The target is the anti-sigma-B factor antagonist from Streptomyces.

Target sequence: MERTAPREFLDADGNPAIAVDGVRMSYACRPECTVVTFTGIRGGLDLYNAPVFRDRLRDLVAGGCGDMVIVLADIGYVDETALGAFVFVRKRLRRTGHGVRIVEADPGSHLRKLVRQTGMTSIFPLFDRLEDALAELAGNGAGTGEAASARAGRTAPTEHRAHSGGPPGT

Starting nanobody: QVQLVESGGGLVQAGGSLRLSCAASGITLSTYWVAWYRQDPGKQRALVARIYIDGRTTYDDSVKGRFTISRDNAKNTVHLQMNSLKPEDTAVYYCNAQNFRKKANYWGQGTQVTVSS

Folding the sequences together gives this model.
């Protein structure tokens, strides 16, 4: 099977992006983390494109990206090769005291099913929304109706919050 | 003040060569990922070549074998040697320097490359 060569460019927001086989990965450097967004154009994350994305994620880690928030947007499928790429990145980030957080809004998504089936729910903190992952990193904790810890000083989340509580997984 | 200044662009006949230079002040390029991007009218900037901190390089497929990116740390510059130029290589070329630990991302003003048939 002939694969489309990776193309790298700046996306509409000025962020570096790479597109492979119907999926785009972009990354944005923020004060508290690097946000990596996978967007489905026409497809999902699988054995054919995940190695290319894994290699770019490895480069970000080697470059000192710090904490990483991975966002899945309109991704139709995630297989074991793609999950393996995220595990690989997490292992490397842990060596410098950093972690990977994942944003996936769809509770029925392939990613959430795969994380549950492999027993990895405790090592990949999952969020419904990017804002919740960012708030946790900044110490602005966020759960609908859940009070911030008295010691942590976290703030209440927006009305569409992700889970807030307990320490984040790494 | 950080500045990236591109030079070496211009008009050249197809088959010819140009050497672009990106000179930096205010930062040390050897600690940055340095890339050349190009922009066609009405299009997003596209990666042409990148050199990493460890010296690895990557190229867009359309320029492999024709273009070479390199560092000169003594002069705090990065170069793009452009050989076997084609009219399709006509674009504004931009230097970009990025350091993730410092959360730094700098752009030059661009240099025009025009390749005539």
């Amino acid at each position: 099977m002939e694969r489309t060569a990776p193309r790298e460019f700046l996306d509409a927001d000025g962020n570096p992006a790479i597109a492979v086989d119907g999926v785009r990965m972009s990354y944005a450097c923020r004060p508290e983390c690097t946000v990596v967004t996978f967007t489905g154009i026409r497809g999902g994350l699988d054995l054919y494109n995940a190695p290319v994305f894994r290699d770019r994620l490895r480069d970000l880690v080697a470059g000192g990206c710090g904490d990483m928030v991975i966002v899945l947007a309109d991704i139709g499928y995630v297989d074991e090769t793609a999950l393996g790429a995220f595990v690989f990145v997490r292992k490397r980030l842990r060596r410098t005291g950093h972690g990977v957080r994942i944003v996936e809004a769809d509770p029925g998504s392939h990613l959430r099913k795969l994380v549950r089936q492999t027993g990895m729910t405790s090592i990949f903190p999952l969020f419904d929304r990017l804002e919740d992952a960012l708030a946790e990193l900044a110490g602005n904790g966020a759960g609908t109706g859940e009070a911030a810890s008295a010691r942590a000083g976290r703030t209440a989340p927006t009305e569409h919050r992700a889970h807030s509580g307990g320490p984040p997984g790494t | 003040q950080v500045q990236l200044v591109e030079s070496g662009g211009g008009l050249v006949q197809a088959g010819g060569s140009l050497r672009l230079s990106c000179a930096a002040s205010g930062i040390t390029l050897s600690t940055y990922w340095v890339a050349w991007y190009r922009q066609d009218p009405g299009k997003q900037r596209a990666l042409v070549a990148r050199i990493y901190i460890d010296g690895r390089t990557t190229y867009d497929d359309s320029v492999k074998g024709r273009f070479t990116i390199s560092r000169d740390n003594a002069k705090n510059t990065v170069h793009l040697q452009m050989n076997s130029l084609k009219p399709e290589d006509t674009a504004v070329y931009y230097c970009n320097a990025q350091n993730f630990r410092k959360k730094a991302n700098y752009w030059g003003q661009g240099t025009q490359v025009t390749v005539s048939s």

All structures and outcomes here were computed rather than measured, with each effect judged by comparing the scores of predicted interfaces.

The first mutant combined F100Y and R101L in the binder's CDR3 (numbering is sequential along each chain). It was predicted to bind far more weakly than the template, meaning the best design so far, here the starting nanobody. F100 had rested against the target's Y27, L60 and C65, while R101 had only grazed the target's G63 and G64. The mutant could not be placed reliably on the target. A tyrosine hydroxyl may have been unwelcome in that largely nonpolar patch, but the effects of the two mutations could not be separated. Neither was kept.

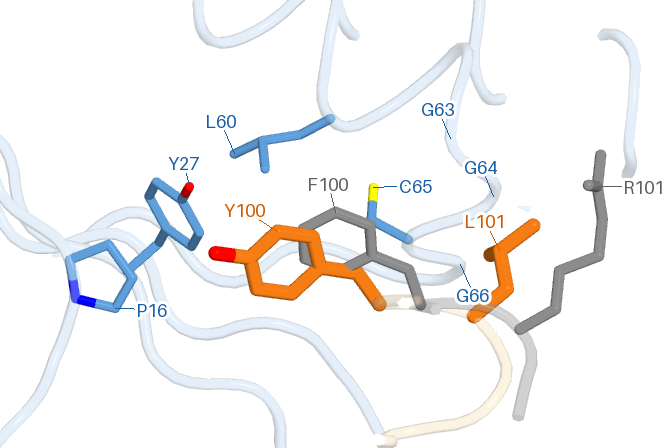
F100Y and R101L are laid onto the earlier design's pose, with old side chains in gray, new ones in orange and target residues, including Y27, L60, G63, G64 and C65, in blue. Here and below, any dashes link polar atoms that lie close in one sampled model; the text follows the consensus of the predictions, so the two can differ.

K102E, also in CDR3, left predicted binding about the same. Neither the lysine nor the glutamate made a lasting contact with the target, which probably explains why even a reversal of charge mattered so little. The template stayed as it was.

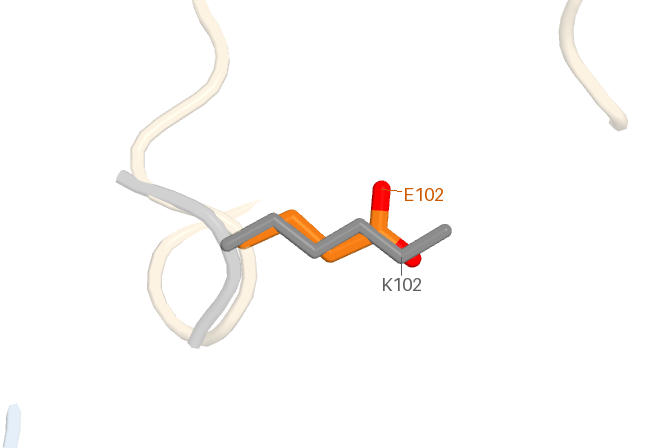
K102E is shown with no target residue near enough to draw.

With F100K, the design was far inferior by the score. The phenylalanine's contacts with target Y27, L60 and C65 gave way to an uncertain pose. This mutation came alone, so it showed that position 100 mattered. Burying a charge in nonpolar surroundings is costly, and that was the likely trouble with lysine.

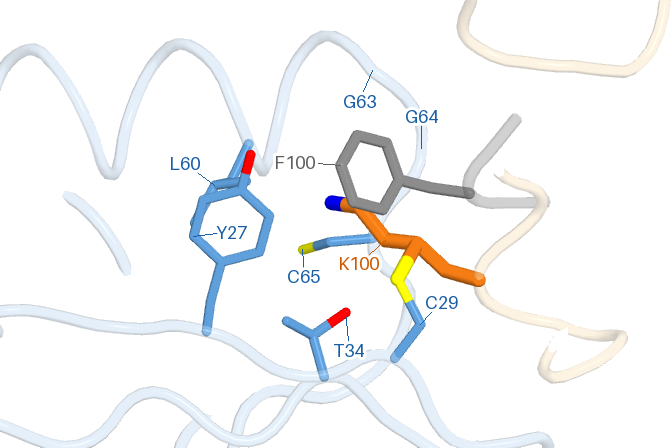
F100K is shown among target residues including Y27, L60 and C65.

The next mutant paired R56G in CDR2 with K103H in CDR3, and was predicted to bind much more weakly. The binder's R56 had formed a salt bridge with target D59, despite lying near the positive target R58, and its K103 had leaned on target C29. No dependable pose emerged for the mutant. Glycine cannot make that bridge and also loosens the backbone, although the histidine may have shared the blame.

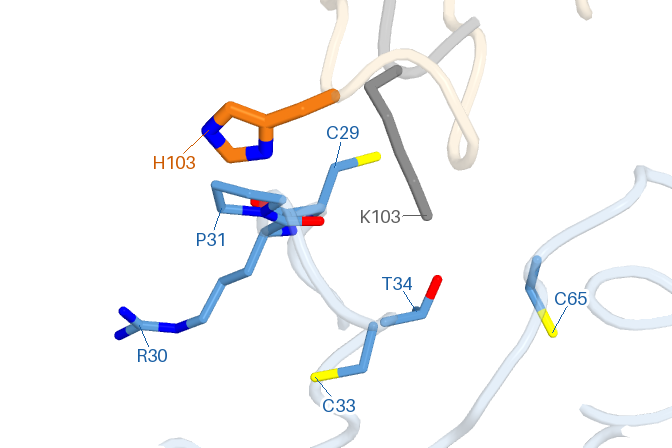
K103H is shown near target residues including C29, R30 and P31.

W33I, in CDR1, scored far below the template. The tryptophan had lain across D59, L60 and G63 on a target helix, whereas the isoleucine mutant found no well-defined position. A glycine leaves an open spot on a helix where a broad, flat ring can settle, and a short, branched side chain probably could not cover it.

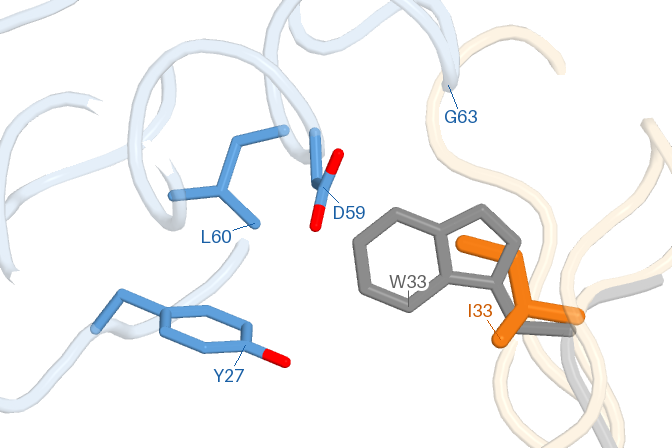
W33I is shown with target Y27, D59, L60 and G63.

W33F together with R101T was also predicted to bind far more weakly. The template's tryptophan had covered the target helix and its arginine had brushed the helix's end, but the mutant's placement was too uncertain to assign contacts. Phenylalanine is aromatic yet smaller than tryptophan, so ring size may have mattered. With R101T also present, that remained a suggestion.

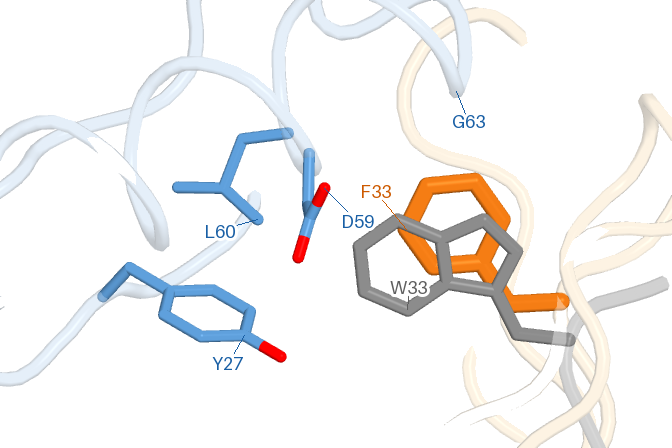
W33F is shown beside target Y27, D59, L60 and G63.

The CDR1 mutation T31D made no appreciable difference to the score and was not kept. Although close to W33 in the binder's sequence, position 31 had no persistent target partner as either threonine or aspartate. The new charge apparently had little to attract or repel.

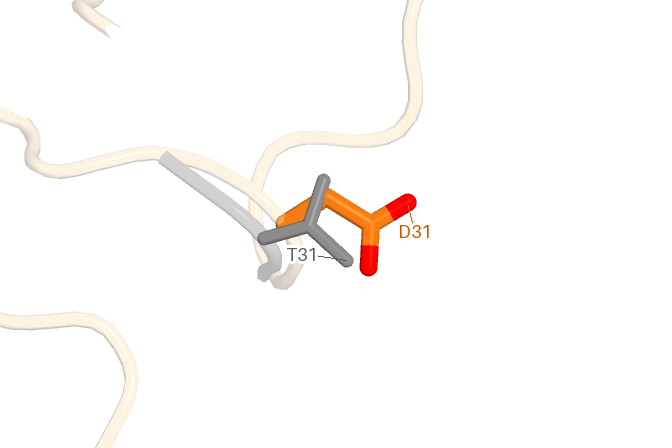
T31D is shown without target residues, none being close enough to draw.

Y52R, in CDR2, gave a mutant far inferior by the score. The tyrosine had pressed against target D59 and hydrogen-bonded to it. Arginine stayed against D59 and formed a salt bridge, which might sound like a good exchange, but the binder's W33 lost its contact with target L60. The long, flexible side chain may have disturbed the neighbouring fit at a cost greater than the bridge could repay.

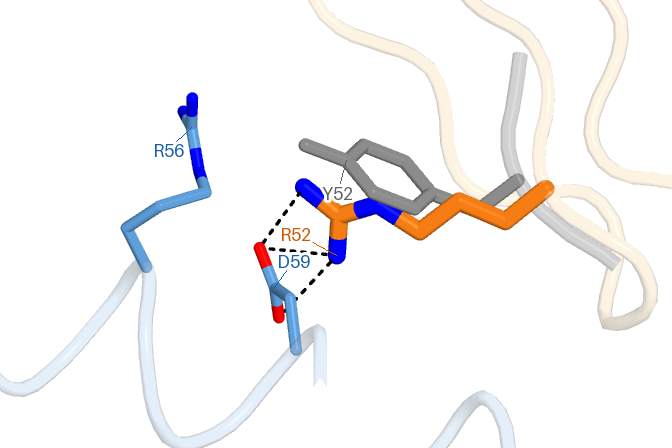
Y52R is shown with the target's R56 and D59.

For W33D, predicted binding was much weaker. The ring that had spanned target D59, L60 and G63 was gone, and no trustworthy arrangement of the complex remained. Like isoleucine, aspartate probably offered too little surface, and it would also have brought a negative charge close to target D59.

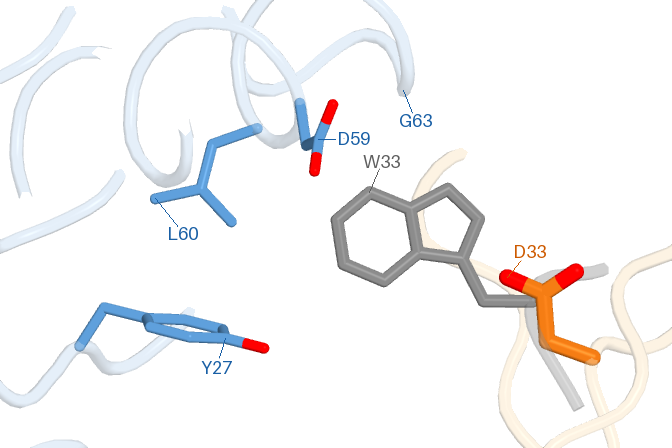
W33D is shown alongside target Y27, D59, L60 and G63.

R56T in the binder's CDR2 was far inferior to the template by the score. It removed the salt bridge to target D59 along with any repulsion from target R58, and the pose became unreliable. The attraction seems to have been worth more than the repulsion cost. That reading also fitted the earlier mutant containing R56G.

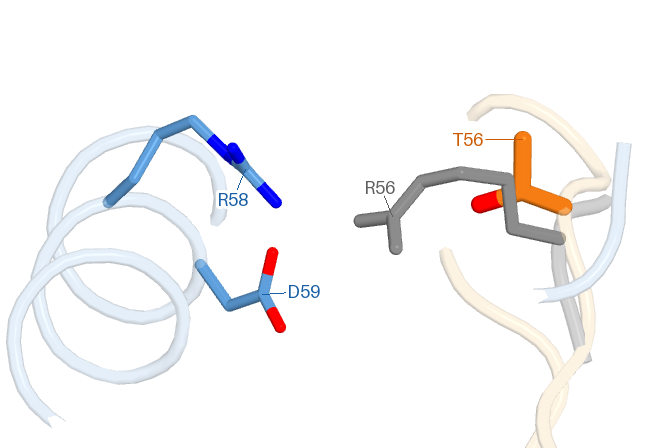
The binder's R56T is shown with target R58 and D59.

R50S and Y52R, both in CDR2, together produced a mutant predicted to bind far more weakly. The binder's R50 had made a salt bridge with target E8 while sitting near the target's R56, and Y52 had hydrogen-bonded to target D59. The mutant had no credible pose from which to read new contacts. Since Y52R had already been damaging alone, this said little about R50S.

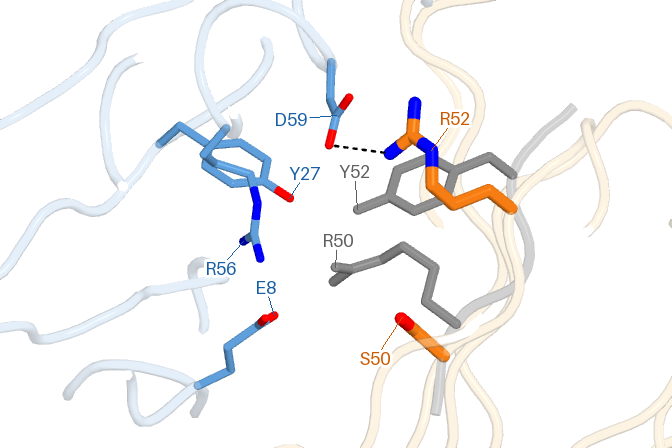
R50S and Y52R are shown with target E8, Y27, R56 and D59.

The CDR3 pair Q98N and K103L scored much worse, leaving the starting nanobody as the template. Q98 had only just reached target Y27, and K103 had rested on target C29. Where the mutant sat was uncertain. Asparagine shortened one side chain and leucine took the charge from the other, but the contacts did not reveal which mattered.

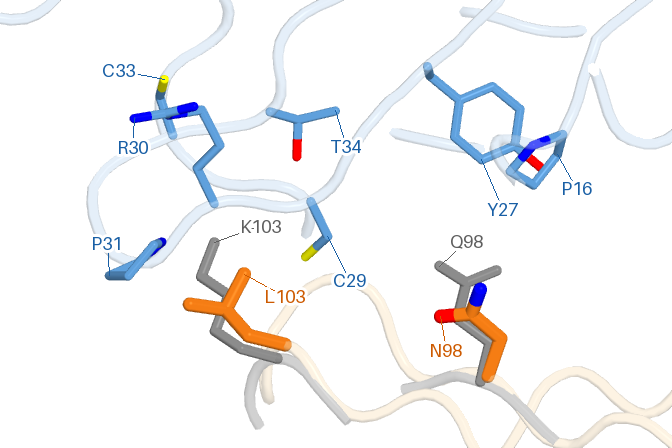
Q98N and K103L are laid onto the earlier design's pose, near target residues including Y27, C29, R30 and P31.

I53T in CDR2 came with Q98E in CDR3, and this mutant was predicted to bind more tightly. Position 53 had no stable contact with the target before or after. At position 98, the glutamine's faint touch on target Y27 became a hydrogen bond from glutamate, whose carboxylate is a good acceptor for a tyrosine hydroxyl. Elsewhere, the binder's Q44 lost its hydrogen bond to the backbone of target L10. The new bond was a plausible source of the gain, though neither mutation was tested alone. Both were carried into the new template.

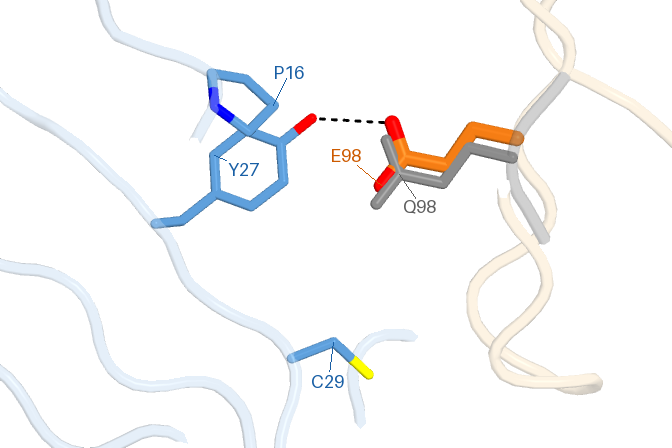
Q98E is shown with target P16, Y27 and C29.

On that background, F100L was superior by the score. Phenylalanine had been touching target Y27, L60, G63, G64 and C65. Leucine retained L60, G63 and C65, and the binder's E98 now nestled against target Y27 as well as hydrogen-bonding to it. The smaller side chain may have satisfied the nonpolar patch while leaving room for its neighbour, so a residue that touched less of the target could still serve the interface better. This mutant became the template.

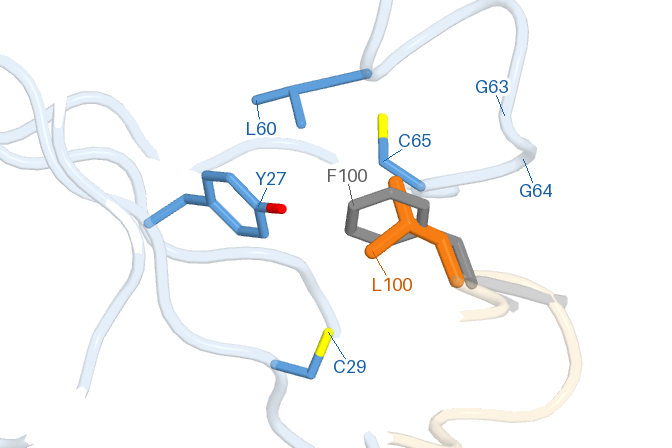
F100L is shown with target Y27, C29, L60, G63, G64 and C65.

R101H was predicted to bind about as tightly as the new template. The arginine had by now come to lie against target G64, and histidine instead made a backbone-to-backbone hydrogen bond with that glycine. Such a bond needs no particular side chain, which fitted a tolerant position. The template kept R101.

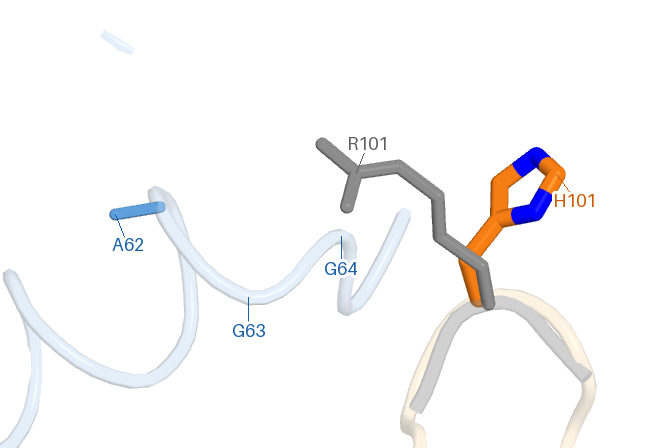
R101H is shown beside target A62, G63 and G64.

R50S, this time alone, was far inferior by the score. The salt bridge to target E8 disappeared, serine found no consistent partner, and the nanobody adopted a different pose. The arginine had probably helped to set the binder's orientation, despite the like charge of the target's R56 nearby.

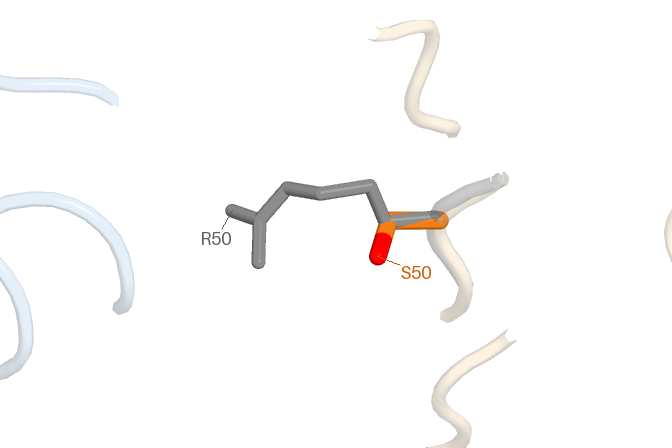
R50S is shown with the old binder laid onto the new pose and no target residue within drawing distance.

Combining R50Q with L100M led to much weaker predicted binding. Methionine kept leucine's contacts with target L60, G63 and C65 and also reached Y27 and C29. Glutamine, however, did not replace the bridge to target E8, the pose shifted, and the binder's Q44 lost touch with target D11. Given the result for R50S, the missing arginine was the likelier cause, though methionine's own effect remained unknown.

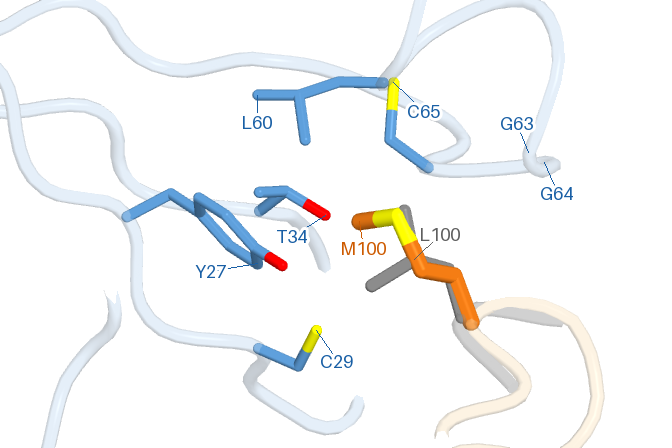
L100M is shown among target residues including Y27, C29, L60, G63 and C65.

L100V with R101D came out roughly level with the template by the score. Valine held on to target C65 but gave up L60 and G63. Aspartate preserved the contact with target G64 and added a main-chain hydrogen bond to the backbone of target G63. The pose moved, with binder W33 losing target G63 and binder K103 losing a hydrogen bond to the backbone of target R30. The contacts did not readily explain why these losses cost so little. Neither mutation was adopted.

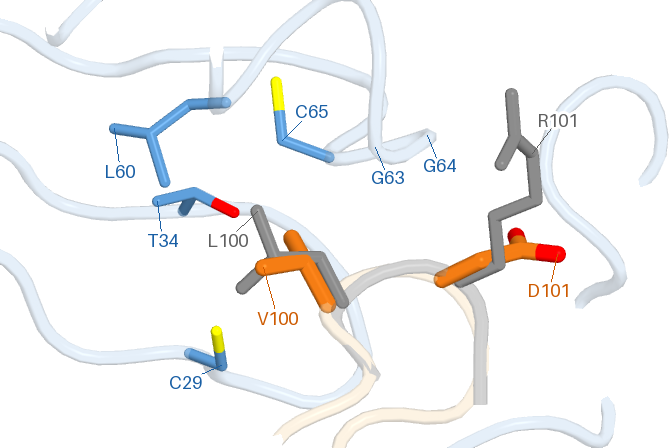
L100V and R101D are shown with the old binder laid onto the new pose, near target residues including L60, G63, G64 and C65.

The best design overall therefore carried I53T, Q98E and F100L. It was predicted to bind far more tightly than the starting nanobody, and its interface was modelled with confidence.

Final sequence: QVQLVESGGGLVQAGGSLRLSCAASGITLSTYWVAWYRQDPGKQRALVARIYTDGRTTYDDSVKGRFTISRDNAKNTVHLQMNSLKPEDTAVYYCNAENLRKKANYWGQGTQVTVSS

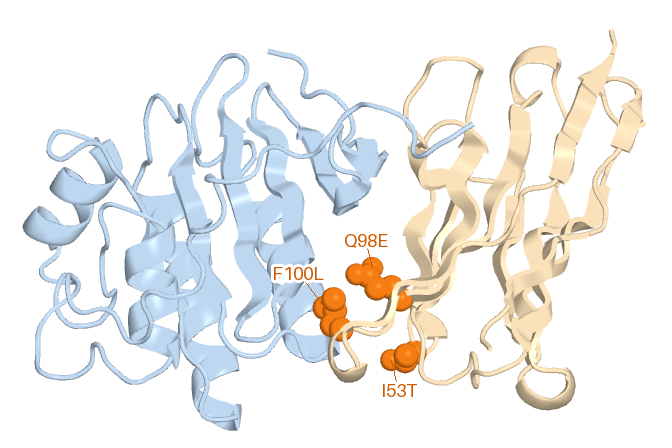
The whole final complex is shown with the target in pale blue, the binder in pale orange and the side chains changed by I53T, Q98E and F100L as orange spheres.

So what did this target want from a binder? Along the target helix bearing D59, L60 and G63, the predictions favored the binder's broad W33 ring, with its Y52 and R56 supplying a hydrogen bond and a salt bridge to D59. They also favored arginine at binder position 50, opposite target E8. In CDR3 they preferred a medium-sized nonpolar side chain at 100, best of all leucine, along with a glutamate at 98 that engaged target Y27 and had arrived together with T53.

The binder's framework supplied further contacts, although no mutant tested them. Its R45 and L47 paired backbone to backbone with target L10 and E8, its Y37, Q44 and W107 gathered around target L10, and its D60 formed a salt bridge with target R7. The binder's K103, in CDR3, lay against target R30 and P31, but was never changed on its own.

Binder positions 31, 101 and 102 tolerated the single mutations tried there without benefit. The changes the predictions argued against were shrinking W33, removing the arginine at 50 or 56, exchanging Y52 for arginine, and placing a charged side chain such as lysine at 100.